# Substitutions in a minibinder against a Sphingomonadales Rieske domain-containing protein

The surface covered by the binder on its target, a Rieske domain-containing protein from Sphingomonadales, was a patch of loops, strands and a short helical stretch, where aromatic and other nonpolar side chains lay alongside acidic ones. All structures and binding outcomes were computed rather than measured.

Target sequence: MTNKPEDECVQTLCKVEDVPADEPLRVVLADDHAVSVYRWEGQFYCTDDLCSHGEASLSEGYLEGGQIFCPYHMGSFCISTGEPRAAPCSEPIRAYAVTERAGELLIER

Starting binder, 92 residues: NFLSKKEMEKIFKLPKIKKNLKYFEEFEKEIANSKAPKEERAEMFANFQRLARKIGKLIVKASSLSEEQMEENLERIMKFYAKKFGLEEYLQ

Computed backbone of the complex, before any changes:
């Protein structure tokens, strides 16, 4: 008998093939929470979609150097940790662990 | 920078370009009206230039403009704003 509490927090994010190579993908989860999905150097990452500085959507921003740049004022966050990197962003956002299984991406909330 | 009027209208109606041009306009007003110290306004201007370059890449991808033509346009545009903001020494 195995009980894996982490599996109760795992949910399907999207198909691997749906993530563009050169821009983020916005995904709205079942509870209406929006996240932004990134493909970078052969790996996948996910953060909250809402920029902590303003009302901008990070999925409409620019992925460069392992950072997601908000299109409003060009502040940025590390896509693997959610930590702010470029001003005016100063409050971290949540980054989610992403796993790949059978052509789908899954996140742990 | 010779684009037909029809091509310009098509490009500027593209949702991603239209939204980012709105961000650019709002950011311009913010810098123009800022009473922050010069160092902080210089940081804003550096980010403003980065946004302009990203928009320029979107336009090149969607148009018949070459990267060289866009770079020339961006240089003129950034010189105009540097003078307007009193931040000429912070170009690039």
């Amino acid at each position: 008998m195995t009980n894996k509490p982490e599996d109760e927090c795992v949910q399907t994010l999207c198909k691997v093939e749906d993530v563009p190579a050169d821009e983020p993908l916005r995904v709205v989860l079942a509870d209406d929470h929006a996240v932004s999905v990134y493909r970078w150097e052969g790996q996948f990452y996910c953060t909250d979609d809402l920029c902590s500085h303003g009302e901008a959507s990070l999925s409409e921003g620019y992925l460069e150097g392992g950072q997601i740049f908000c299109p409003y004022h060009m502040g940025s966050f590390c896509i693997s940790t959610g930590e702010p990197r470029a001003a005016p962003c100063s409050e971290p956002i949540r980054a989610y662990a992403v796993t790949e299984r059978a052509g789908e991406l899954l996140i742990e909330r | 920078n010779f684009l037909s009027k029809k091509e310009m209208e098509k490009i500027f109606k593209l949702p991603k370009i239209k939204k980012n041009l709105k961000y650019f306009e709002e950011f311009e007003k913010e810098i123009a009206n800022s009473k922050a110290p010069k160092e902080e306004r210089a940081e804003m201007f550096a980010n403003f230039q980065r946004l302009a370059r990203k928009i320029g890449k979107l336009i090149v991808k969607a148009s018949s403009l070459s990267e060289e033509q866009m770079e020339e346009n961006l240089e003129r545009i950034m010189k105009f704003y540097a003078k307007k903001f009193g931040l000429e020494e912070y170009l690039q």

In the starting model, helices 2 and 3 of the binder faced this patch. Each design was made from, and compared with, the best design up to that point, called the baseline. All substitutions were in the binder.

(1) The K22S variant looked like a worse binder than the baseline in the prediction. K22, in helix 2, had no stable contact with the target, and the variant could not be placed reliably, so contacts did not explain the loss. The starting design remained the baseline.

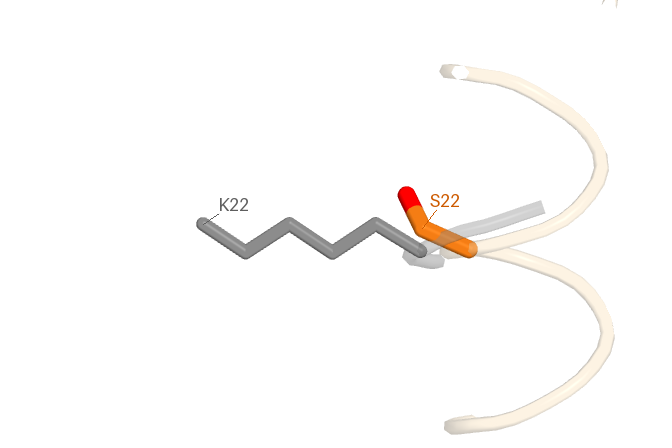
K22S, with the old side chain in gray and the new in orange; target residues, blue in close-ups, were too distant to be drawn here. These views use one predicted model apiece and draw its polar contacts as dashes; the text goes by what most predictions agree on, which may be fewer bonds.

(2) Following Y23R, the binder was predicted to bind much less tightly. Y23, in helix 2, had rested against target P71 and Y72, whose rings suit an aromatic partner. No reliable complex emerged with arginine, whose flexible, charged side chain probably matched that surface poorly. Tyrosine was kept.

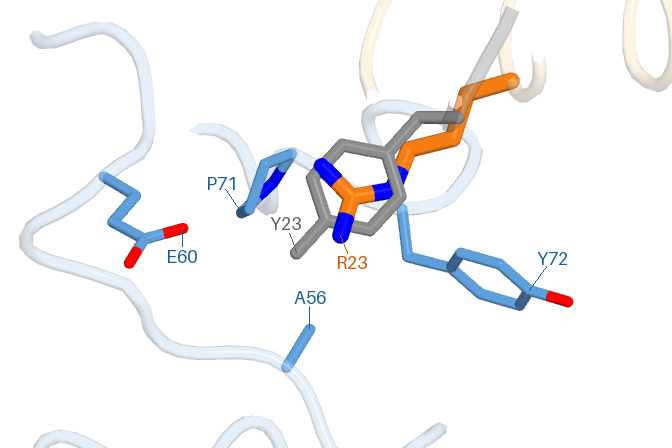
Y23R beside target A56, E60, P71 and Y72.

(3) The K16H+Y23Q+L58V variant lost predicted affinity and was dropped. In helix 2, K16 had formed a salt bridge with target E23, and Y23 had covered target P71 and Y72; L58, in helix 3, had only grazed target Y62. The new geometry was uncertain. Removing the charge or the tyrosine ring could have been costly, but their effects were not separable.

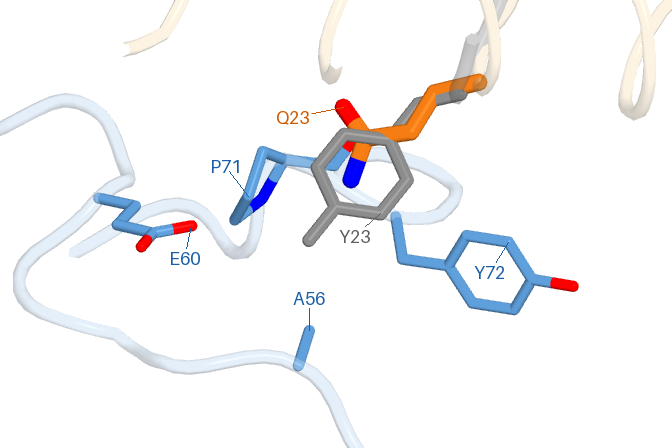
Y23Q, overlaid on the baseline pose, with target A56, E60, P71 and Y72.

(4) As modelled, K16R+Y23F+E26R looked like a worse binder than the baseline and was set aside. It preserved the positive charge that had paired with target E23 and the ring that had met target P71 and Y72. It also removed that ring's hydroxyl and reversed the charge of E26, another helix 2 neighbor of target Y72. The reversal was the most drastic change, but with no dependable structure the cause stayed open.

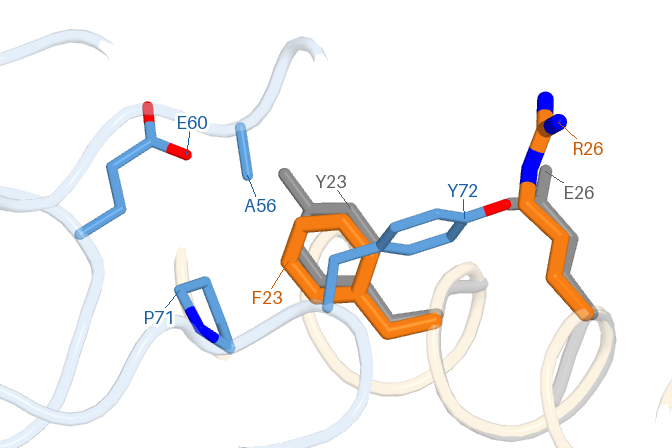
Y23F+E26R, overlaid on the baseline pose, with target A56, E60, P71 and Y72.

(5) Following L51F, binding was expected to be far weaker. L51, in helix 3, had packed against target M74. The variant had no well-defined placement; plausibly, the larger, rigid ring did not fit the space that leucine occupied. Leucine was retained.

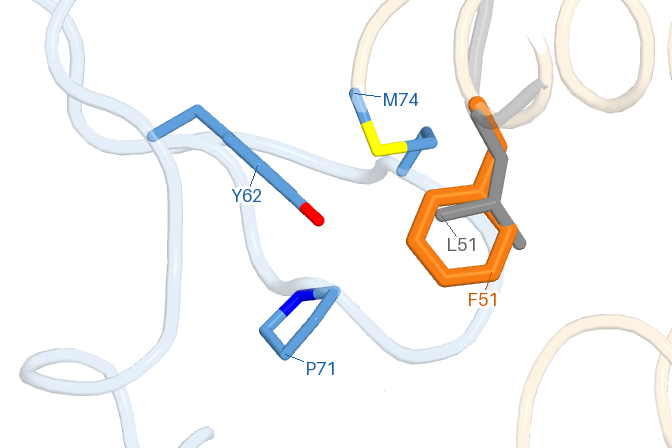
L51F, overlaid on the baseline pose, with target Y62, P71 and M74.

(6) The E30K+L58M variant lost much predicted affinity and was discarded. E30, in helix 2, had both touched and hydrogen-bonded to target H73, whereas L58 had scarcely reached target Y62. Lysine cannot accept a hydrogen bond as a carboxylate does, making E30K the likelier cause, although it was not tested alone and the new contacts were unresolved.

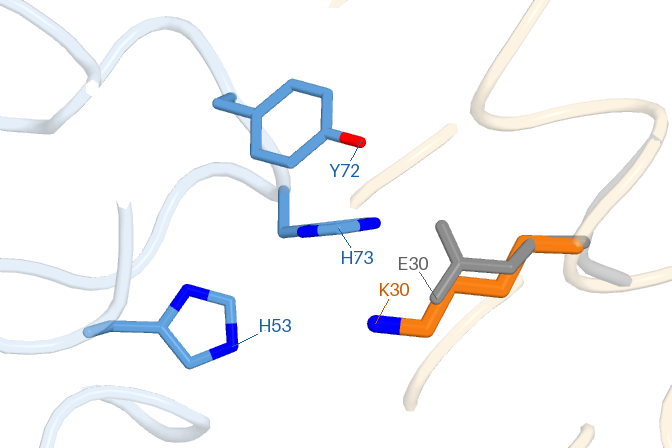
E30K, overlaid on the baseline pose, with target H53, Y72 and H73.

(7) The K19R+N20W variant appeared a poorer binder in the computation and was not kept. In helix 2, K19 had formed a salt bridge with target E60, and N20 a hydrogen bond with target Y62. Arginine conserved the charge, but tryptophan put a very bulky ring in place of a small amide. Crowding was possible, though the model was too uncertain to show it.

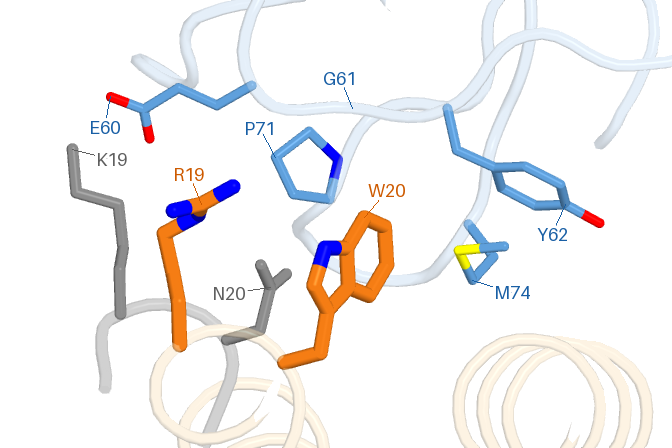
K19R+N20W with target E60, G61, Y62, P71 and M74.

(8) Following N20Y+E26M+F27Y, the binder was predicted to hold the target far less tightly, and the baseline stood. These helix 2 positions had met target Y62, Y72 and H73, respectively. Added bulk at 20, lost charge at 26 or an extra hydroxyl at 27 might each have interfered; no trustworthy structure was available to distinguish them.

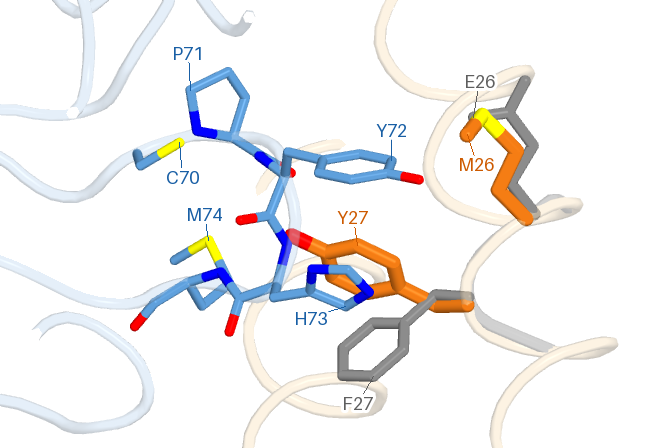
E26M+F27Y, overlaid on the baseline pose, with target C70, P71, Y72, H73 and M74.

(9) The I11V variant lost computed affinity and was dropped. I11 lay in helix 1 without a persistent target contact, and the variant's binding mode was undetermined. The interface offered no explanation, although a shorter side chain might have loosened the binder's own packing.

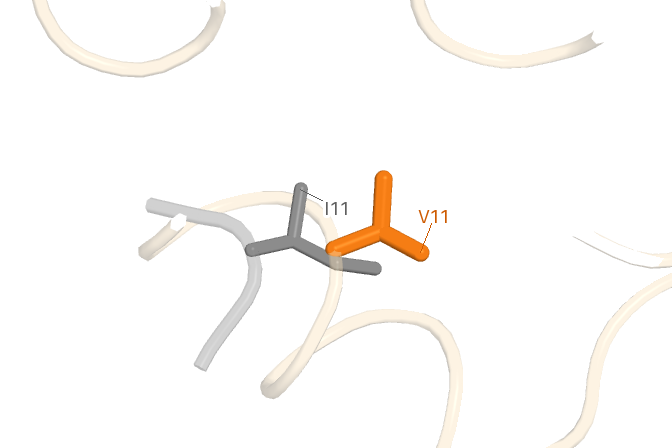
I11V, with no target residue near enough to be drawn.

(10) The F27D variant looked like a much worse binder in the prediction. F27, in helix 2, had lain against target H73. Aspartate gave no credible complex, presumably because a small charged group could not replace the broad nonpolar surface offered to the histidine ring. Phenylalanine stayed.

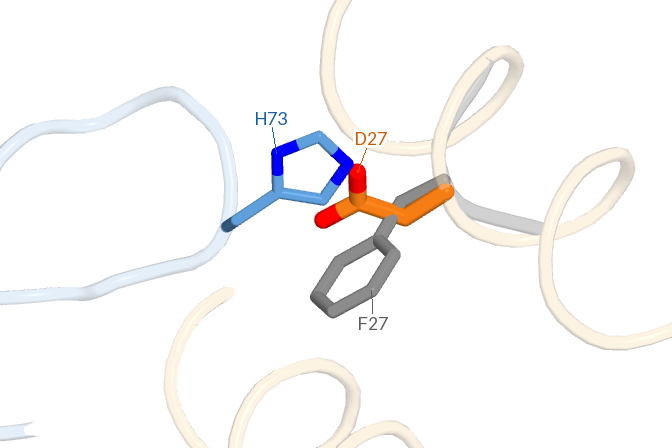
F27D, overlaid on the baseline pose, with target H73.

(11) Following N47M, binding was computed to be much weaker. N47, in helix 3, had hydrogen-bonded to the backbone of target H73 and A87 while touching target M74. Methionine offers nonpolar contact but lacks the amide for those bonds. The variant could not be positioned with confidence, consistent with asparagine acting as an anchor, and N47 was kept.

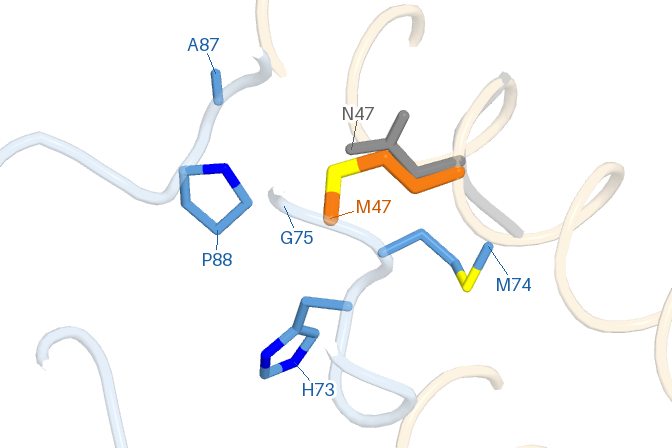
N47M, overlaid on the baseline pose, with target H73, M74, G75, A87 and P88.

(12) The E40K+N47G variant suffered a large loss of predicted affinity and was discarded. E40, in helix 3, had made no lasting target contact, while glycine removed the side chain that bonded to the backbone of target H73 and A87. The new arrangement was unclear, but design 11 suggested that losing the amide contributed. Glycine may also have destabilized the helix.

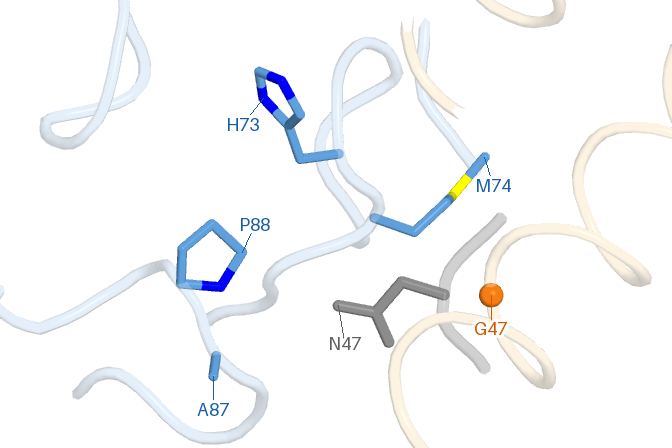
N47G with target H73, M74, A87 and P88.

(13) As modelled, K19N+Y23V+E43A looked far worse than the baseline and was not retained. K19N removed the charge paired with target E60, and Y23V left a short, branched side chain where a ring had reached target P71 and Y72. E43, in helix 3, had merely brushed target A87. The helix 2 changes therefore seemed likelier causes, though no reliable placement confirmed this.

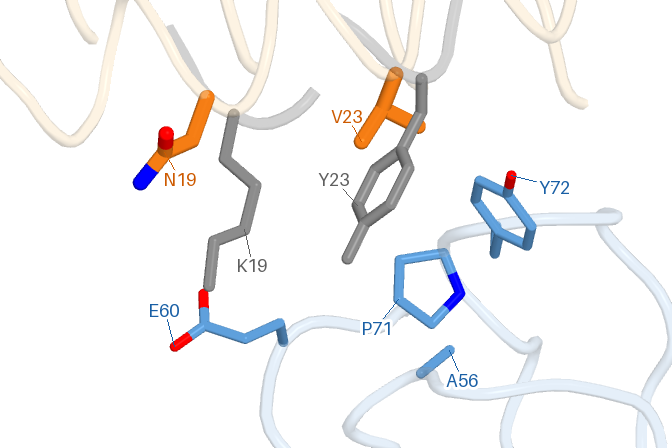
K19N+Y23V with target A56, E60, P71 and Y72.

(14) Following Y23F+E30I+K54L, the binder was expected to bind much less tightly, leaving the baseline unchanged. Position 23 stayed aromatic, but isoleucine could not reproduce the hydrogen bond from E30 to target H73. K54, in helix 3, had lain along target Y62 and formed a salt bridge with target E64, which leucine could not make. The new contacts were unknown and no single cause was isolated, although design 6 had also fared badly without E30.

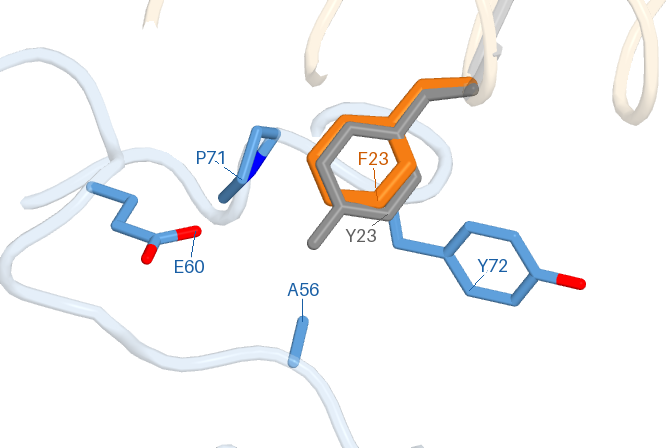
Y23F, overlaid on the baseline pose, with target A56, E60, P71 and Y72.

(15) The Y23E+L58W variant lost a great deal of predicted affinity and was dropped. Glutamate replaced the ring against target P71 and Y72 with a negative charge that target E60 may have repelled. Tryptophan added bulk at the margin near target Y62. The complex was poorly defined, but the result agreed with other designs lacking Y23.

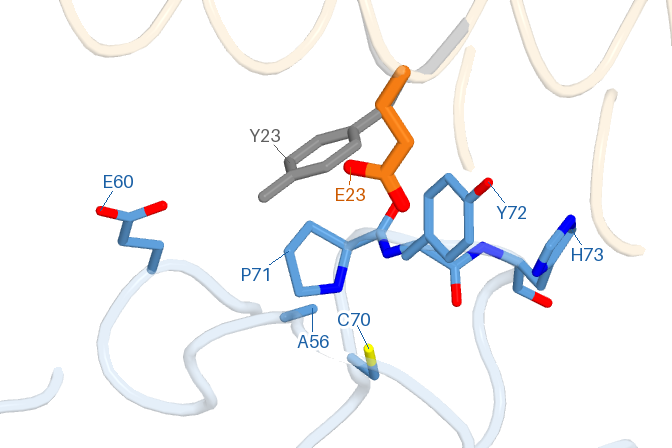
Y23E, overlaid on the baseline pose, with target A56, E60, C70, P71, Y72 and H73.

(16) The K22S+K54F+K57R variant looked like a far better binder than the baseline in the prediction. F54 gave up lysine's salt bridge to target E64 but spread across target E60, G61, Y62 and M74. S22 made no stable contact, and R57, in helix 3, just reached target Y62. Elsewhere, binder K16 and R50 gained packing against target E60 and Y62, respectively, and binder E26 gained a hydrogen bond to target Y72. The salt bridge from K19 to target E60 and the hydrogen bond from N20 to target Y62 were lost. The ring's broader coverage was the most plausible source of the gain, particularly as K22S alone had been unfavorable, but K54F was not isolated. All three substitutions entered the new baseline.

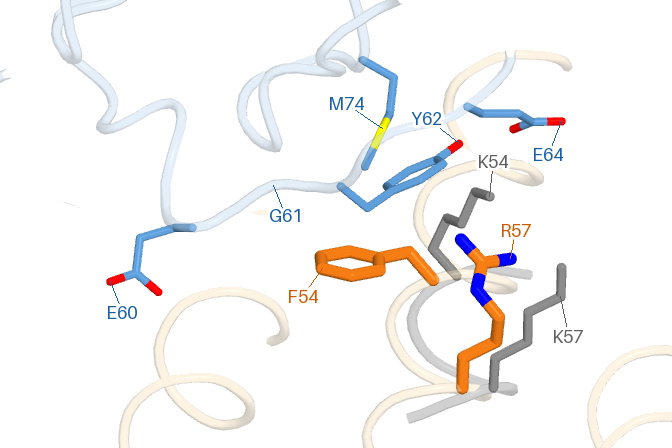
K54F+K57R with target E60, G61, Y62, E64 and M74.

(17) Following F54H+N73I, the binder was predicted to bind more tightly. H54 kept phenylalanine's packing against target G61, Y62 and M74, and hydrogen-bonded to the backbone of target E60. Binder I73, in helix 4, had no persistent target contact, like the asparagine before it. Binder K16 also gained a hydrogen bond to the backbone of target S59, and binder K61 a salt bridge to target E23. A polar ring seemed to suit a site offering both nonpolar surface and accessible backbone, though an indirect effect of N73I remained possible. Both substitutions were carried forward.

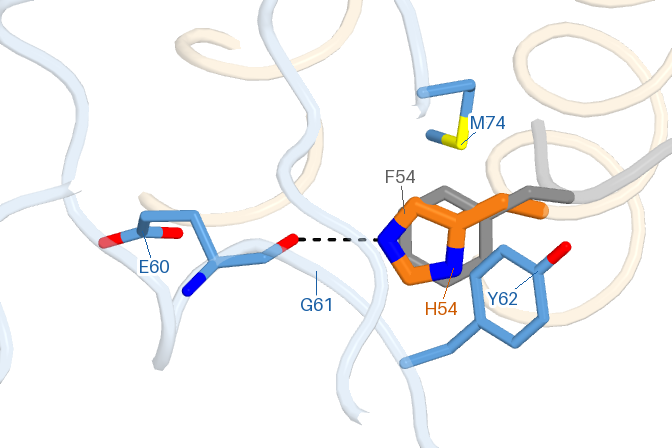
F54H with target E60, G61, Y62 and M74.

(18) The N20L variant gained predicted affinity and became the baseline. N20, by then hydrogen-bonded to the backbone of target E60, gave way to a leucine resting on target P71. Binder K19 recovered its salt bridge to target E60, and binder R50 gained a hydrogen bond to target Y62, while the links from K16 to target S59 and from K61 to target E23 disappeared. A moderately sized nonpolar side chain apparently suited the proline surface. Tryptophan and tyrosine may have been too large, although they were tried with other substitutions on an earlier baseline.

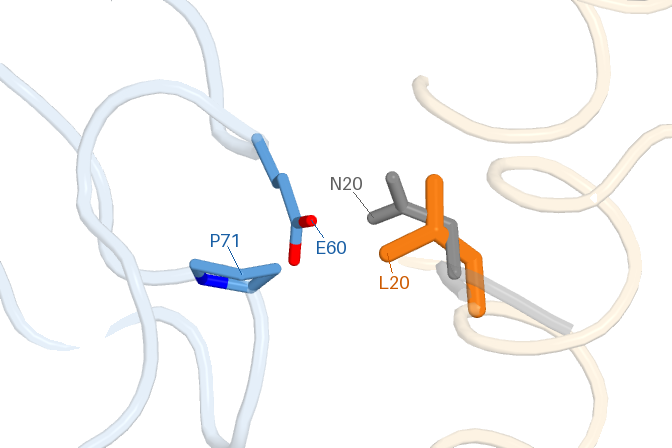
N20L with target E60 and P71.

(19) As modelled, L20A+R50A+K61R looked like a much worse binder and was not adopted. A20 no longer reached target P71. R50, in helix 3, had packed against target Y62, F69 and M74, with a hydrogen bond to Y62 and a salt bridge to target E64; alanine retained only the M74 contact. Binder H54 also lost its packing against target M74. In return, binder R61 kept the salt bridge to target D22 and added one to target E23, and binder R57 settled against target Y62. These peripheral gains apparently could not offset the shortening of positions 20 and 50.

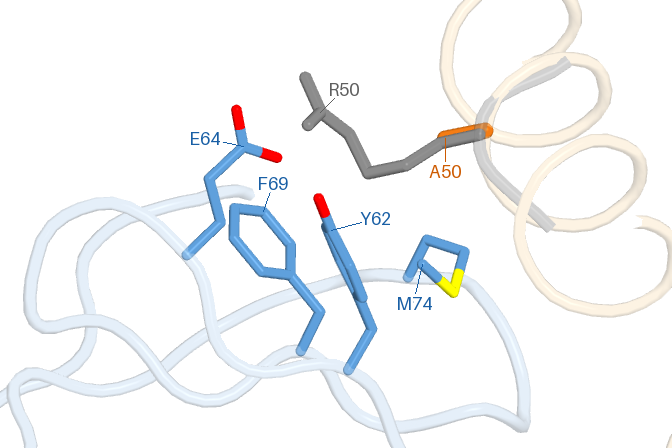
R50A with target Y62, E64, F69 and M74.

The best design overall was design 18, which carried N20L+K22S+K54H+K57R+N73I. It was predicted to bind far better than the starting design, and its interface was modelled with confidence.

Final binder: NFLSKKEMEKIFKLPKIKKLLSYFEEFEKEIANSKAPKEERAEMFANFQRLARHIGRLIVKASSLSEEQMEEILERIMKFYAKKFGLEEYLQ

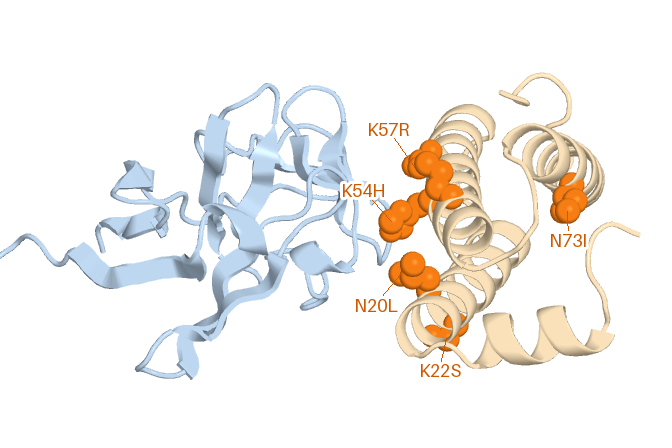
The whole final complex, with the target in pale blue, the binder in pale orange and side chains that differ from the start as orange spheres.

Taken together, the predictions favored a binder that covered target P71 to M74 and E60 to Y62 with close packing and well-placed hydrogen bonds. On helix 2, this meant a medium-sized aliphatic residue at 20 against target P71, tyrosine at 23 against target A56, P71 and Y72, and phenylalanine at 27 against target H73. Glutamates at 26 and 30 hydrogen-bonded to target Y72 and H73, though neither was varied alone.

On helix 3, the predictions favored asparagine at 47 for the target backbone, leucine at 51 for target M74, and a long, charged arginine at 50 spanning target Y62, E64, F69 and M74. A ring at 54 featured in every improved design, and in the best it was a histidine that could also bond to the target backbone. Binder lysines at 16, 19 and 61 complemented the acidic target residues E23, E60 and D22, respectively.

The predictions disfavored charged residues in place of the rings at 23 and 27, loss of the amide at 47, and a bulky ring at 51. Combinations that removed the carboxylate at 30, or cut both 20 and 50 back to alanine, also fared poorly, the latter despite an added salt bridge at the rim.